Mutating a minibinder against a DUF86 protein

The target was the DUF86 domain-containing protein from a Hydrogenedentes bacterium.

Target sequence: MPHPDPGACLLDIRQAATAIASFIEGMDESAFRNDKKTQAAVQYQIMIIGEAAKCLPLTFCEENAHIPWNAIARMRDRLIHGYATVDLGIVWTTAAEGIPALLRFIDACRKSE

Starting binder sequence: MTLRERIEAAVEWATDFAERLARRYRRDRGLDPDDDDDDDEFADALGYARTLLLAQIVVIEYDDRRRRQ

Every structure here, and every gain, loss or tie in binding, was computed rather than measured.

1. Q56R and E61A, both in the binder's second helix, were predicted to make it bind better. Arg56 lay against target Phe105, as the glutamine had, while Ala61 kept target Phe60 and let go of Leu56. Removing a negative charge from that hydrophobic patch may have helped, though neither mutation was tested alone. This variant became the baseline.

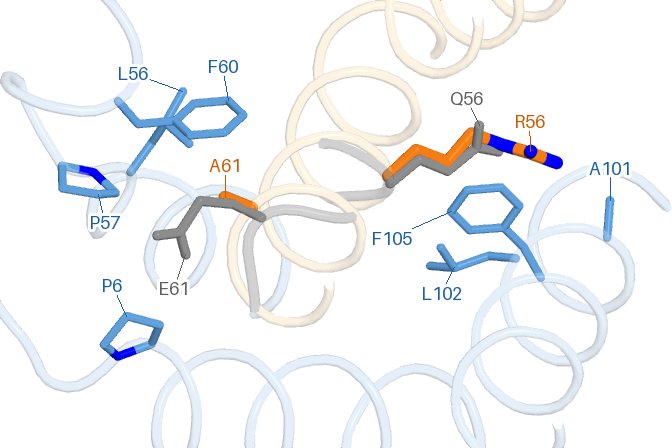
E61A and Q56R near target Leu56, Phe60 and Phe105, with old side chains gray, new ones orange and target residues blue. Dashes in these pictures mark polar contacts in a single prediction; a bond that most other predictions lack is treated as absent in the text.

2. Carrying R6L, G47A and T51V, the binder was expected to attach less firmly. Leu6 lost a marginal contact with target Cys109, and Ala47 grazed target Leu79 instead of Met75. Val51 kept target Ile49 and added Gly50 and Leu79. The contacts gave no clear reason for the loss, and the baseline stood.

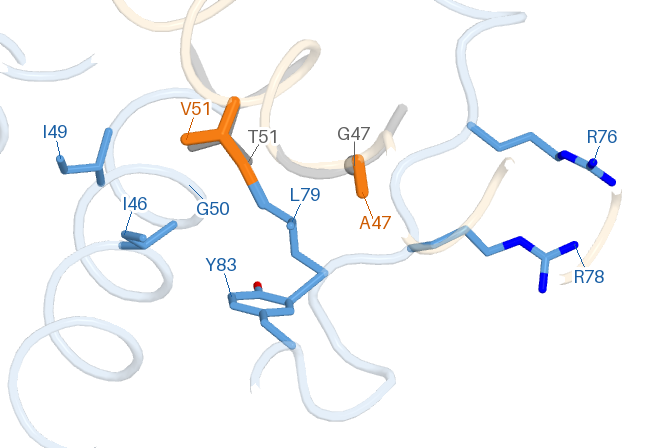
T51V and G47A near target Ile49, Gly50 and Leu79.

3. With R20S, R24N and D44W, the modelled complex seemed far more loosely bound, and the binder could not be placed reliably. In the baseline, the two first-helix arginines formed salt bridges with target Glu97 and Glu29, while binder Asp44 skimmed the target loop around Thr85. Lost charge pairing, the bulky tryptophan or both could have been responsible.

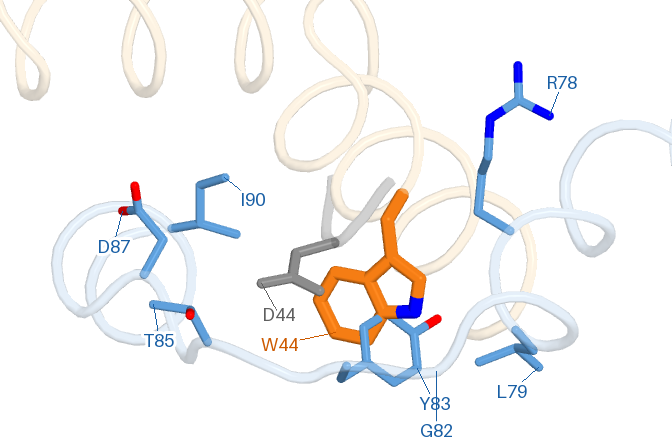
D44W, overlaid on the baseline pose, near target Thr85, Asp87 and Ile90.

4. I7F, A55F and V58I made predicted binding far worse, leaving no trustworthy pose. Binder Ile7 had rested on target Phe60 and Ile67, and binder Ala55 and Val58 had shared target Ile13. All three replacements were hydrophobic but larger, which suggested that at least one site lacked room.

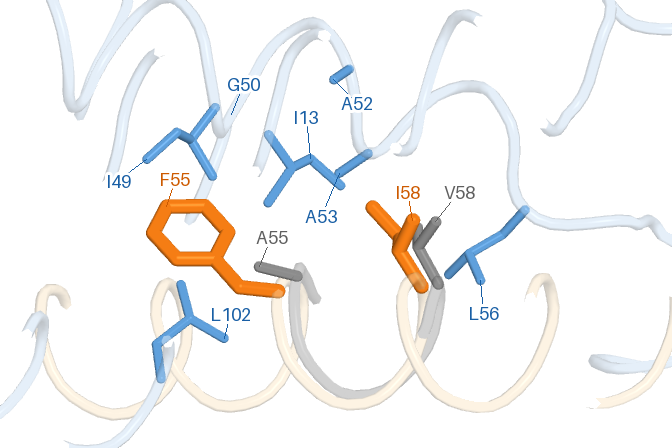
V58I and A55F near target Ile13, Ala53 and Leu102.

5. Carrying A10S and L54E, the binder was expected to attach about as firmly. Ser10 picked up a faint contact with target Phe105. Glu54 brushed target Ala53, as the leucine had, but no longer Ile72. Such marginal positions apparently tolerated polar side chains, and the baseline was kept.

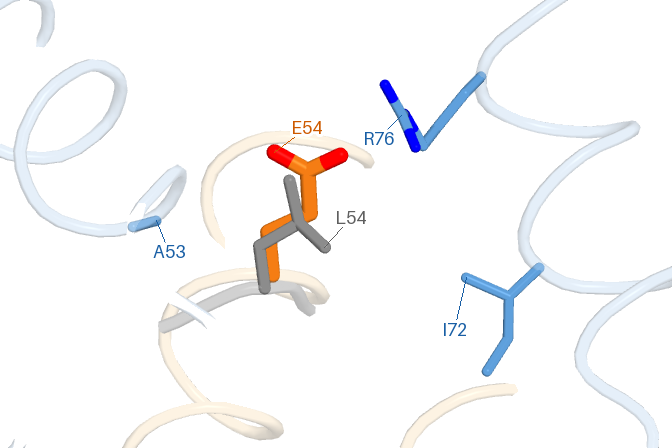
L54E near target Ala53, Ile72 and Arg76.

6. With I60T and D63L, the modelled complex seemed looser. Binder Ile60 had pressed against target Phe105, which the smaller, more polar threonine hardly reached. Leu63 settled onto target Cys109 more fully than the aspartate, but perhaps could not make up for the weaker packing on the aromatic ring.

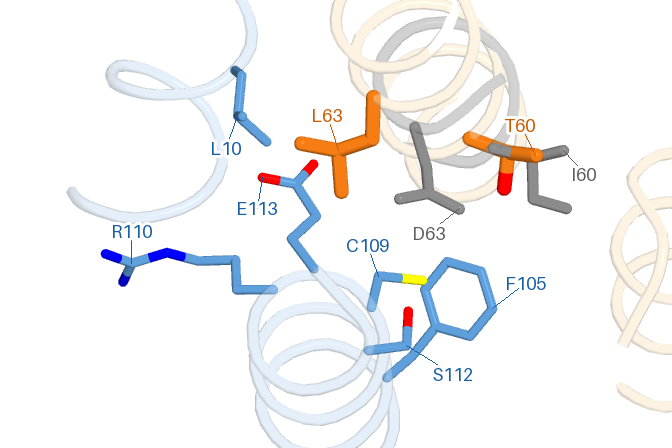
D63L and I60T near target Phe105 and Cys109.

7. L53G, Y62A and R66K left predicted binding about the same and were not kept. Gly53 gave up target Ile72, while Ala62 lost target Gly7 but still met Pro6 and Leu10. Lys66 turned a simple contact with target Glu113 into a salt bridge, which may have offset the lost packing.

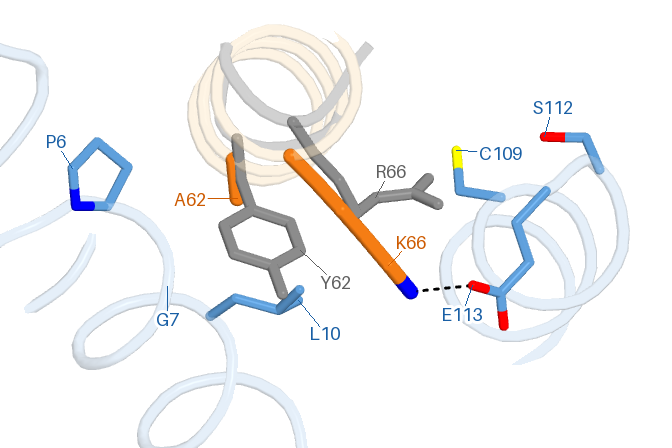
Y62A and R66K near target Pro6, Leu10 and Glu113.

8. Carrying R4E and R50G, the binder was expected to hold with similar firmness, so the baseline stayed. Glu4 kept target His66 but lost Ile67. Binder Arg50 had leaned on target Met75 and Arg76, and glycine gave up most of that contact. It also removed a positive charge beside the target arginine, so the effects may have cancelled.

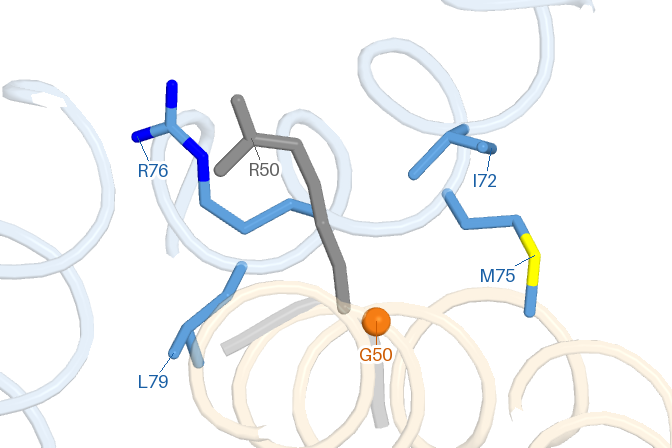
R50G near target Met75 and Arg76.

9. With R24K, D44I and L46E, the modelled complex seemed more tightly bound. Ile44 nestled against target Thr85 and Ile90, which the aspartate had only skimmed, and it removed a negative charge near target Asp87. Lys24 kept the salt bridge to target Glu29 but lost a hydrogen bond to Thr93, and Glu46 stayed marginal beside target Met75. Binder Asp28 gained a salt bridge with target Arg33, though it also neared the like-charged Glu29. The new hydrophobic packing was a plausible cause, although not isolated. All three mutations entered the baseline.

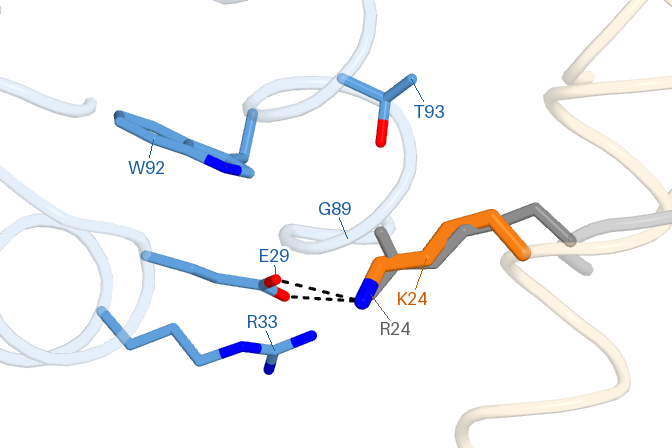
R24K near target Glu29, Arg33, Gly89 and Thr93.

10. Carrying K24R and A43E, the binder was predicted to attach less firmly. The restored arginine regained its hydrogen bond to target Thr93, and binder position 43 made no lasting contact before or after. The contacts did not explain the loss, but they showed that an extra hydrogen bond was no guarantee of improvement.

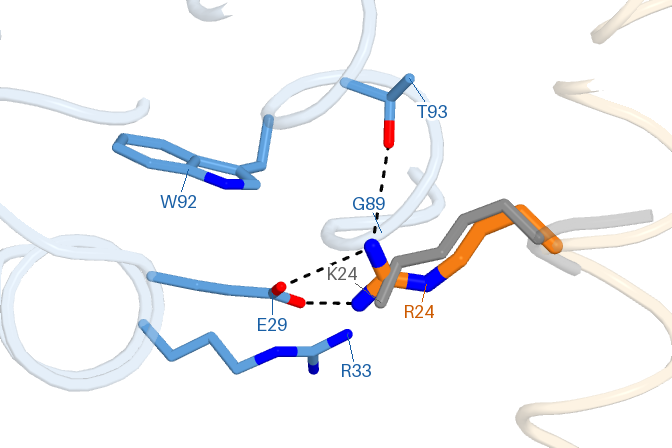
K24R near target Glu29, Arg33 and Thr93.

11. With R20L and R50I, the modelled complex seemed about as tight, and the baseline remained. Leu20 gave up the salt bridge to target Glu97, while Ile50 kept target Met75 and lost Asp77. That bridge therefore looked dispensable, and its loss alone was unlikely to explain variant 3.

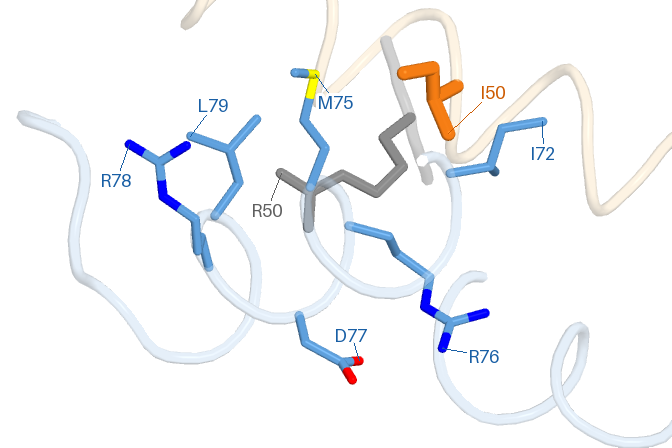
R50I near target Met75 and Asp77.

12. I7W and F17K were predicted to make the binder bind far worse, and no dependable pose emerged. Binder Phe17 had covered target Thr93, Thr94 and Gly98, where lysine would replace a flat ring with a charge that is costly to bury. Tryptophan may also have been too large for the isoleucine's place against target Phe60 and Ile67.

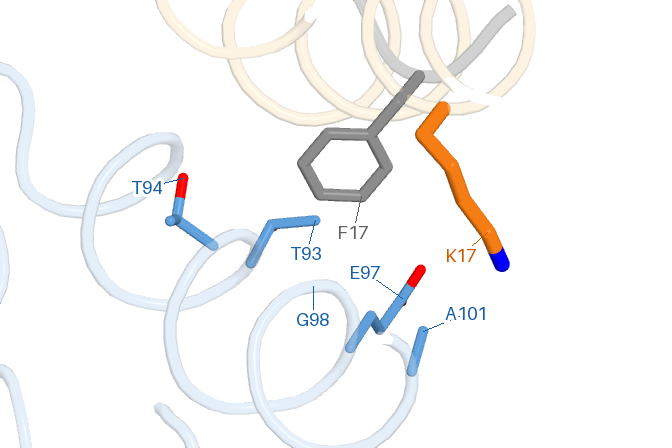
F17K, overlaid on the baseline pose, near target Thr93, Thr94 and Gly98.

13. Carrying L54M and A55Q, the binder was expected to attach far less firmly, and its placement became uncertain. Binder Leu54 had only grazed target Ala53 and had already tolerated glutamate. Suspicion thus fell on Gln55, a longer, polar side chain where alanine had fitted against the hydrophobic target residues Ile13 and Leu102.

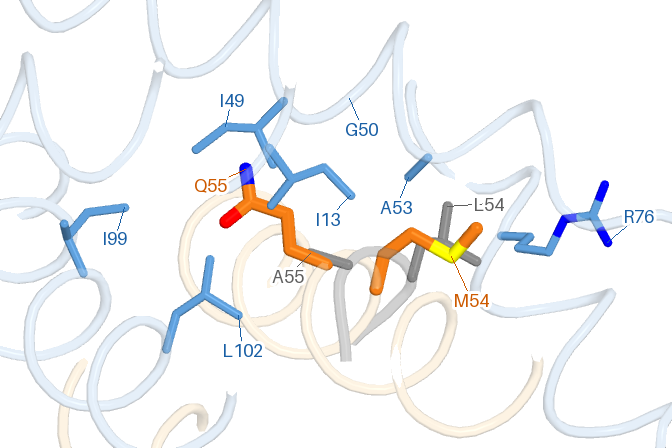
A55Q and L54M, overlaid on the baseline pose, near target Ile13, Ala53 and Leu102.

14. With T51V, L54E and Y62W, the modelled complex seemed about as tightly bound. Val51 added target Gly50, and Glu54 made only glancing contacts. Trp62 kept target Pro6 and Leu10, trading Gly7 for Cys109 and Arg110. There appeared to be room for a larger ring but little benefit, and the baseline was unchanged.

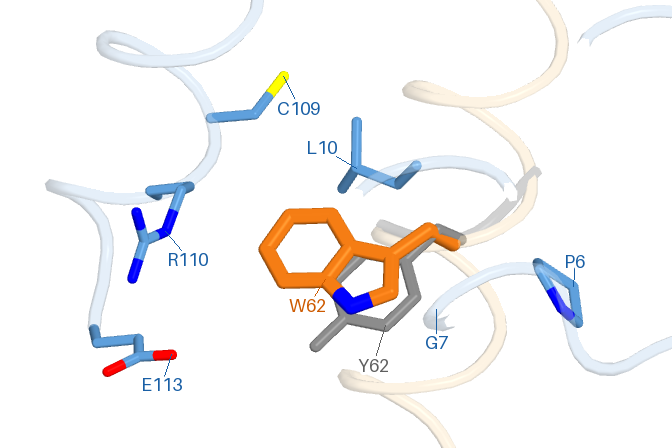
Y62W near target Pro6, Leu10, Cys109 and Arg110.

15. L21I and Y62F made predicted binding worse. Phe62 met the same target residues as the tyrosine, namely Pro6, Gly7 and Leu10. Ile21 kept target Thr93 but lost Ile90. Since binder position 62 had tolerated larger changes, the different branching of isoleucine at 21 was the likelier cause.

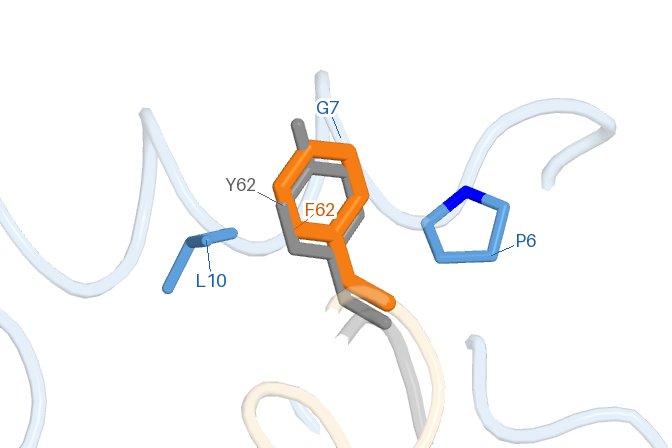
Y62F near target Pro6, Gly7 and Leu10.

16. Carrying L21W, E46Q and G47H, the binder was expected to hold less firmly. Trp21 spread onto target Asp87 and Gly89, His47 hydrogen-bonded to target Asp77 and met Leu79, and Gln46 brushed target Arg76 instead of Met75. However, binder Lys24 lost its salt bridge to target Glu29, and binder Phe17 traded target Gly98 for Ile90. The added bulk may have disturbed these neighbors.

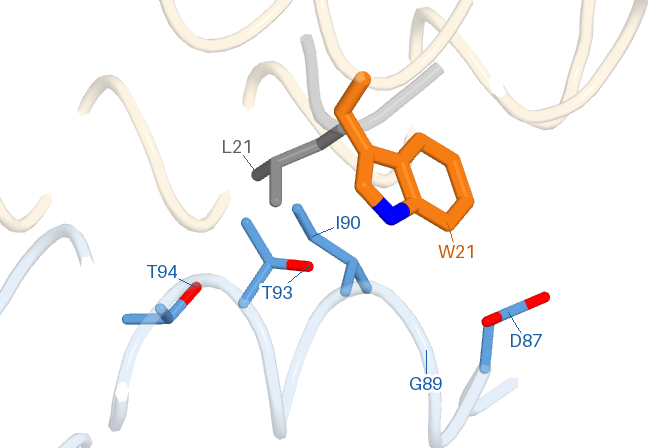
L21W near target Asp87, Gly89, Ile90 and Thr93.

17. With F17L, A43S and Y48R, the modelled complex seemed far looser and had no reliable arrangement. Binder Tyr48 had sat among target Ile46, Ile90, Val91 and Thr94, a largely hydrophobic site poorly suited to arginine. Losing the binder's Phe17 ring could also have mattered, whereas its Ala43 had no steady contact to lose.

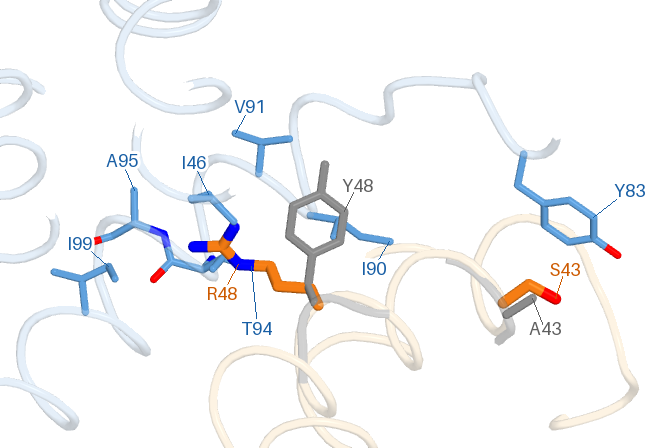
Y48R and A43S, overlaid on the baseline pose, near target Ile46, Ile90, Val91 and Thr94.

18. A55W, Y62R and R65I were predicted to make the binder bind far worse, and its pose shifted. Trp55 left target Leu102 and spread across residues including Cys9, Leu10 and Ala53. Arg62 lost target Pro6, Ile65 reached target Phe60 and Asn64, and binder Leu3, Val11 and Ile57 each lost packing. The tryptophan may have pried the binder out of place, consistent with the other enlargements of Ala55.

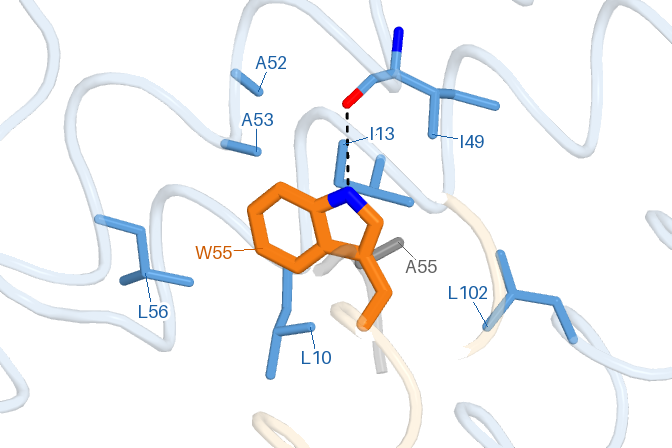
A55W near target Leu10, Ile13, Ala53 and Leu102.

19. Carrying R29H and E46H, the binder was expected to attach with about equal firmness. His29 replaced the salt bridge to target Asp87 with a hydrogen bond, and His46 stayed at the fringe of target Met75. A polar partner apparently sufficed for that aspartate, and neither mutation was kept.

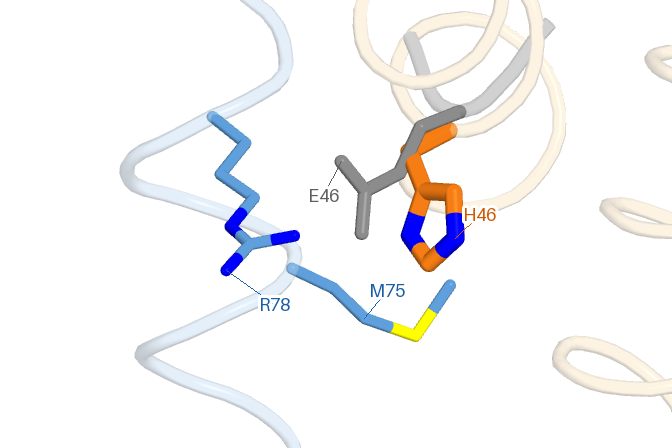
E46H near target Met75 and Arg78.

The best design overall was variant 9, which carried R24K, D44I, L46E, Q56R and E61A. It was predicted to bind better than the start, with a confidently modelled interface.

Final binder sequence: MTLRERIEAAVEWATDFAERLARKYRRDRGLDPDDDDDDDEFAIAEGYARTLLLARIVVIAYDDRRRRQ

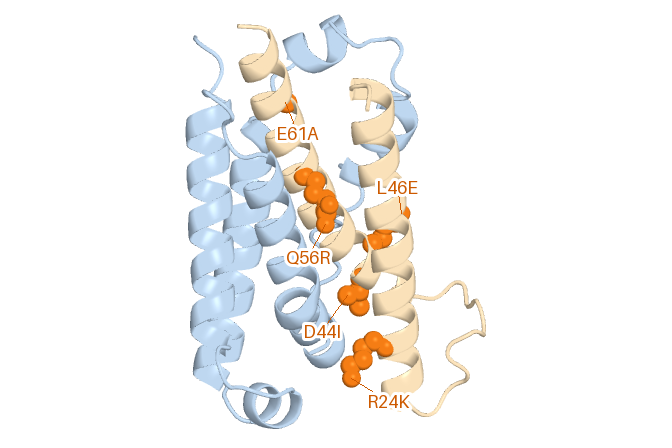
The whole final complex, with the target pale blue, the binder pale orange and side chains that differ from the start as orange spheres.

The predictions favored a closely fitted hydrophobic face across both binder helices, although mutations always came in groups, so each position's role remained an inference. On the first helix, they favored a medium-sized Ile7 against target Phe60 and Ile67, an aromatic Phe17 over target Thr94, and Leu21 reaching target Ile90. On the second, they favored an aromatic Tyr48 beside target Ile46 and Val91, a small Ala55 against target Ile13 and Leu102, and a hydrophobic Ile60 on target Phe105.

Both predicted gains included replacing an acidic binder residue with a nonpolar one, at 44 and 61. At the rim, the preferred design paired its Lys24 with target Glu29, while binder positions 20, 29 and 50 appeared able to do without their charge. The predictions argued most strongly against enlarging binder position 55 or 7 and against putting a charge at 17 or 48, and they often gave no reward for extra contacts won through bulk.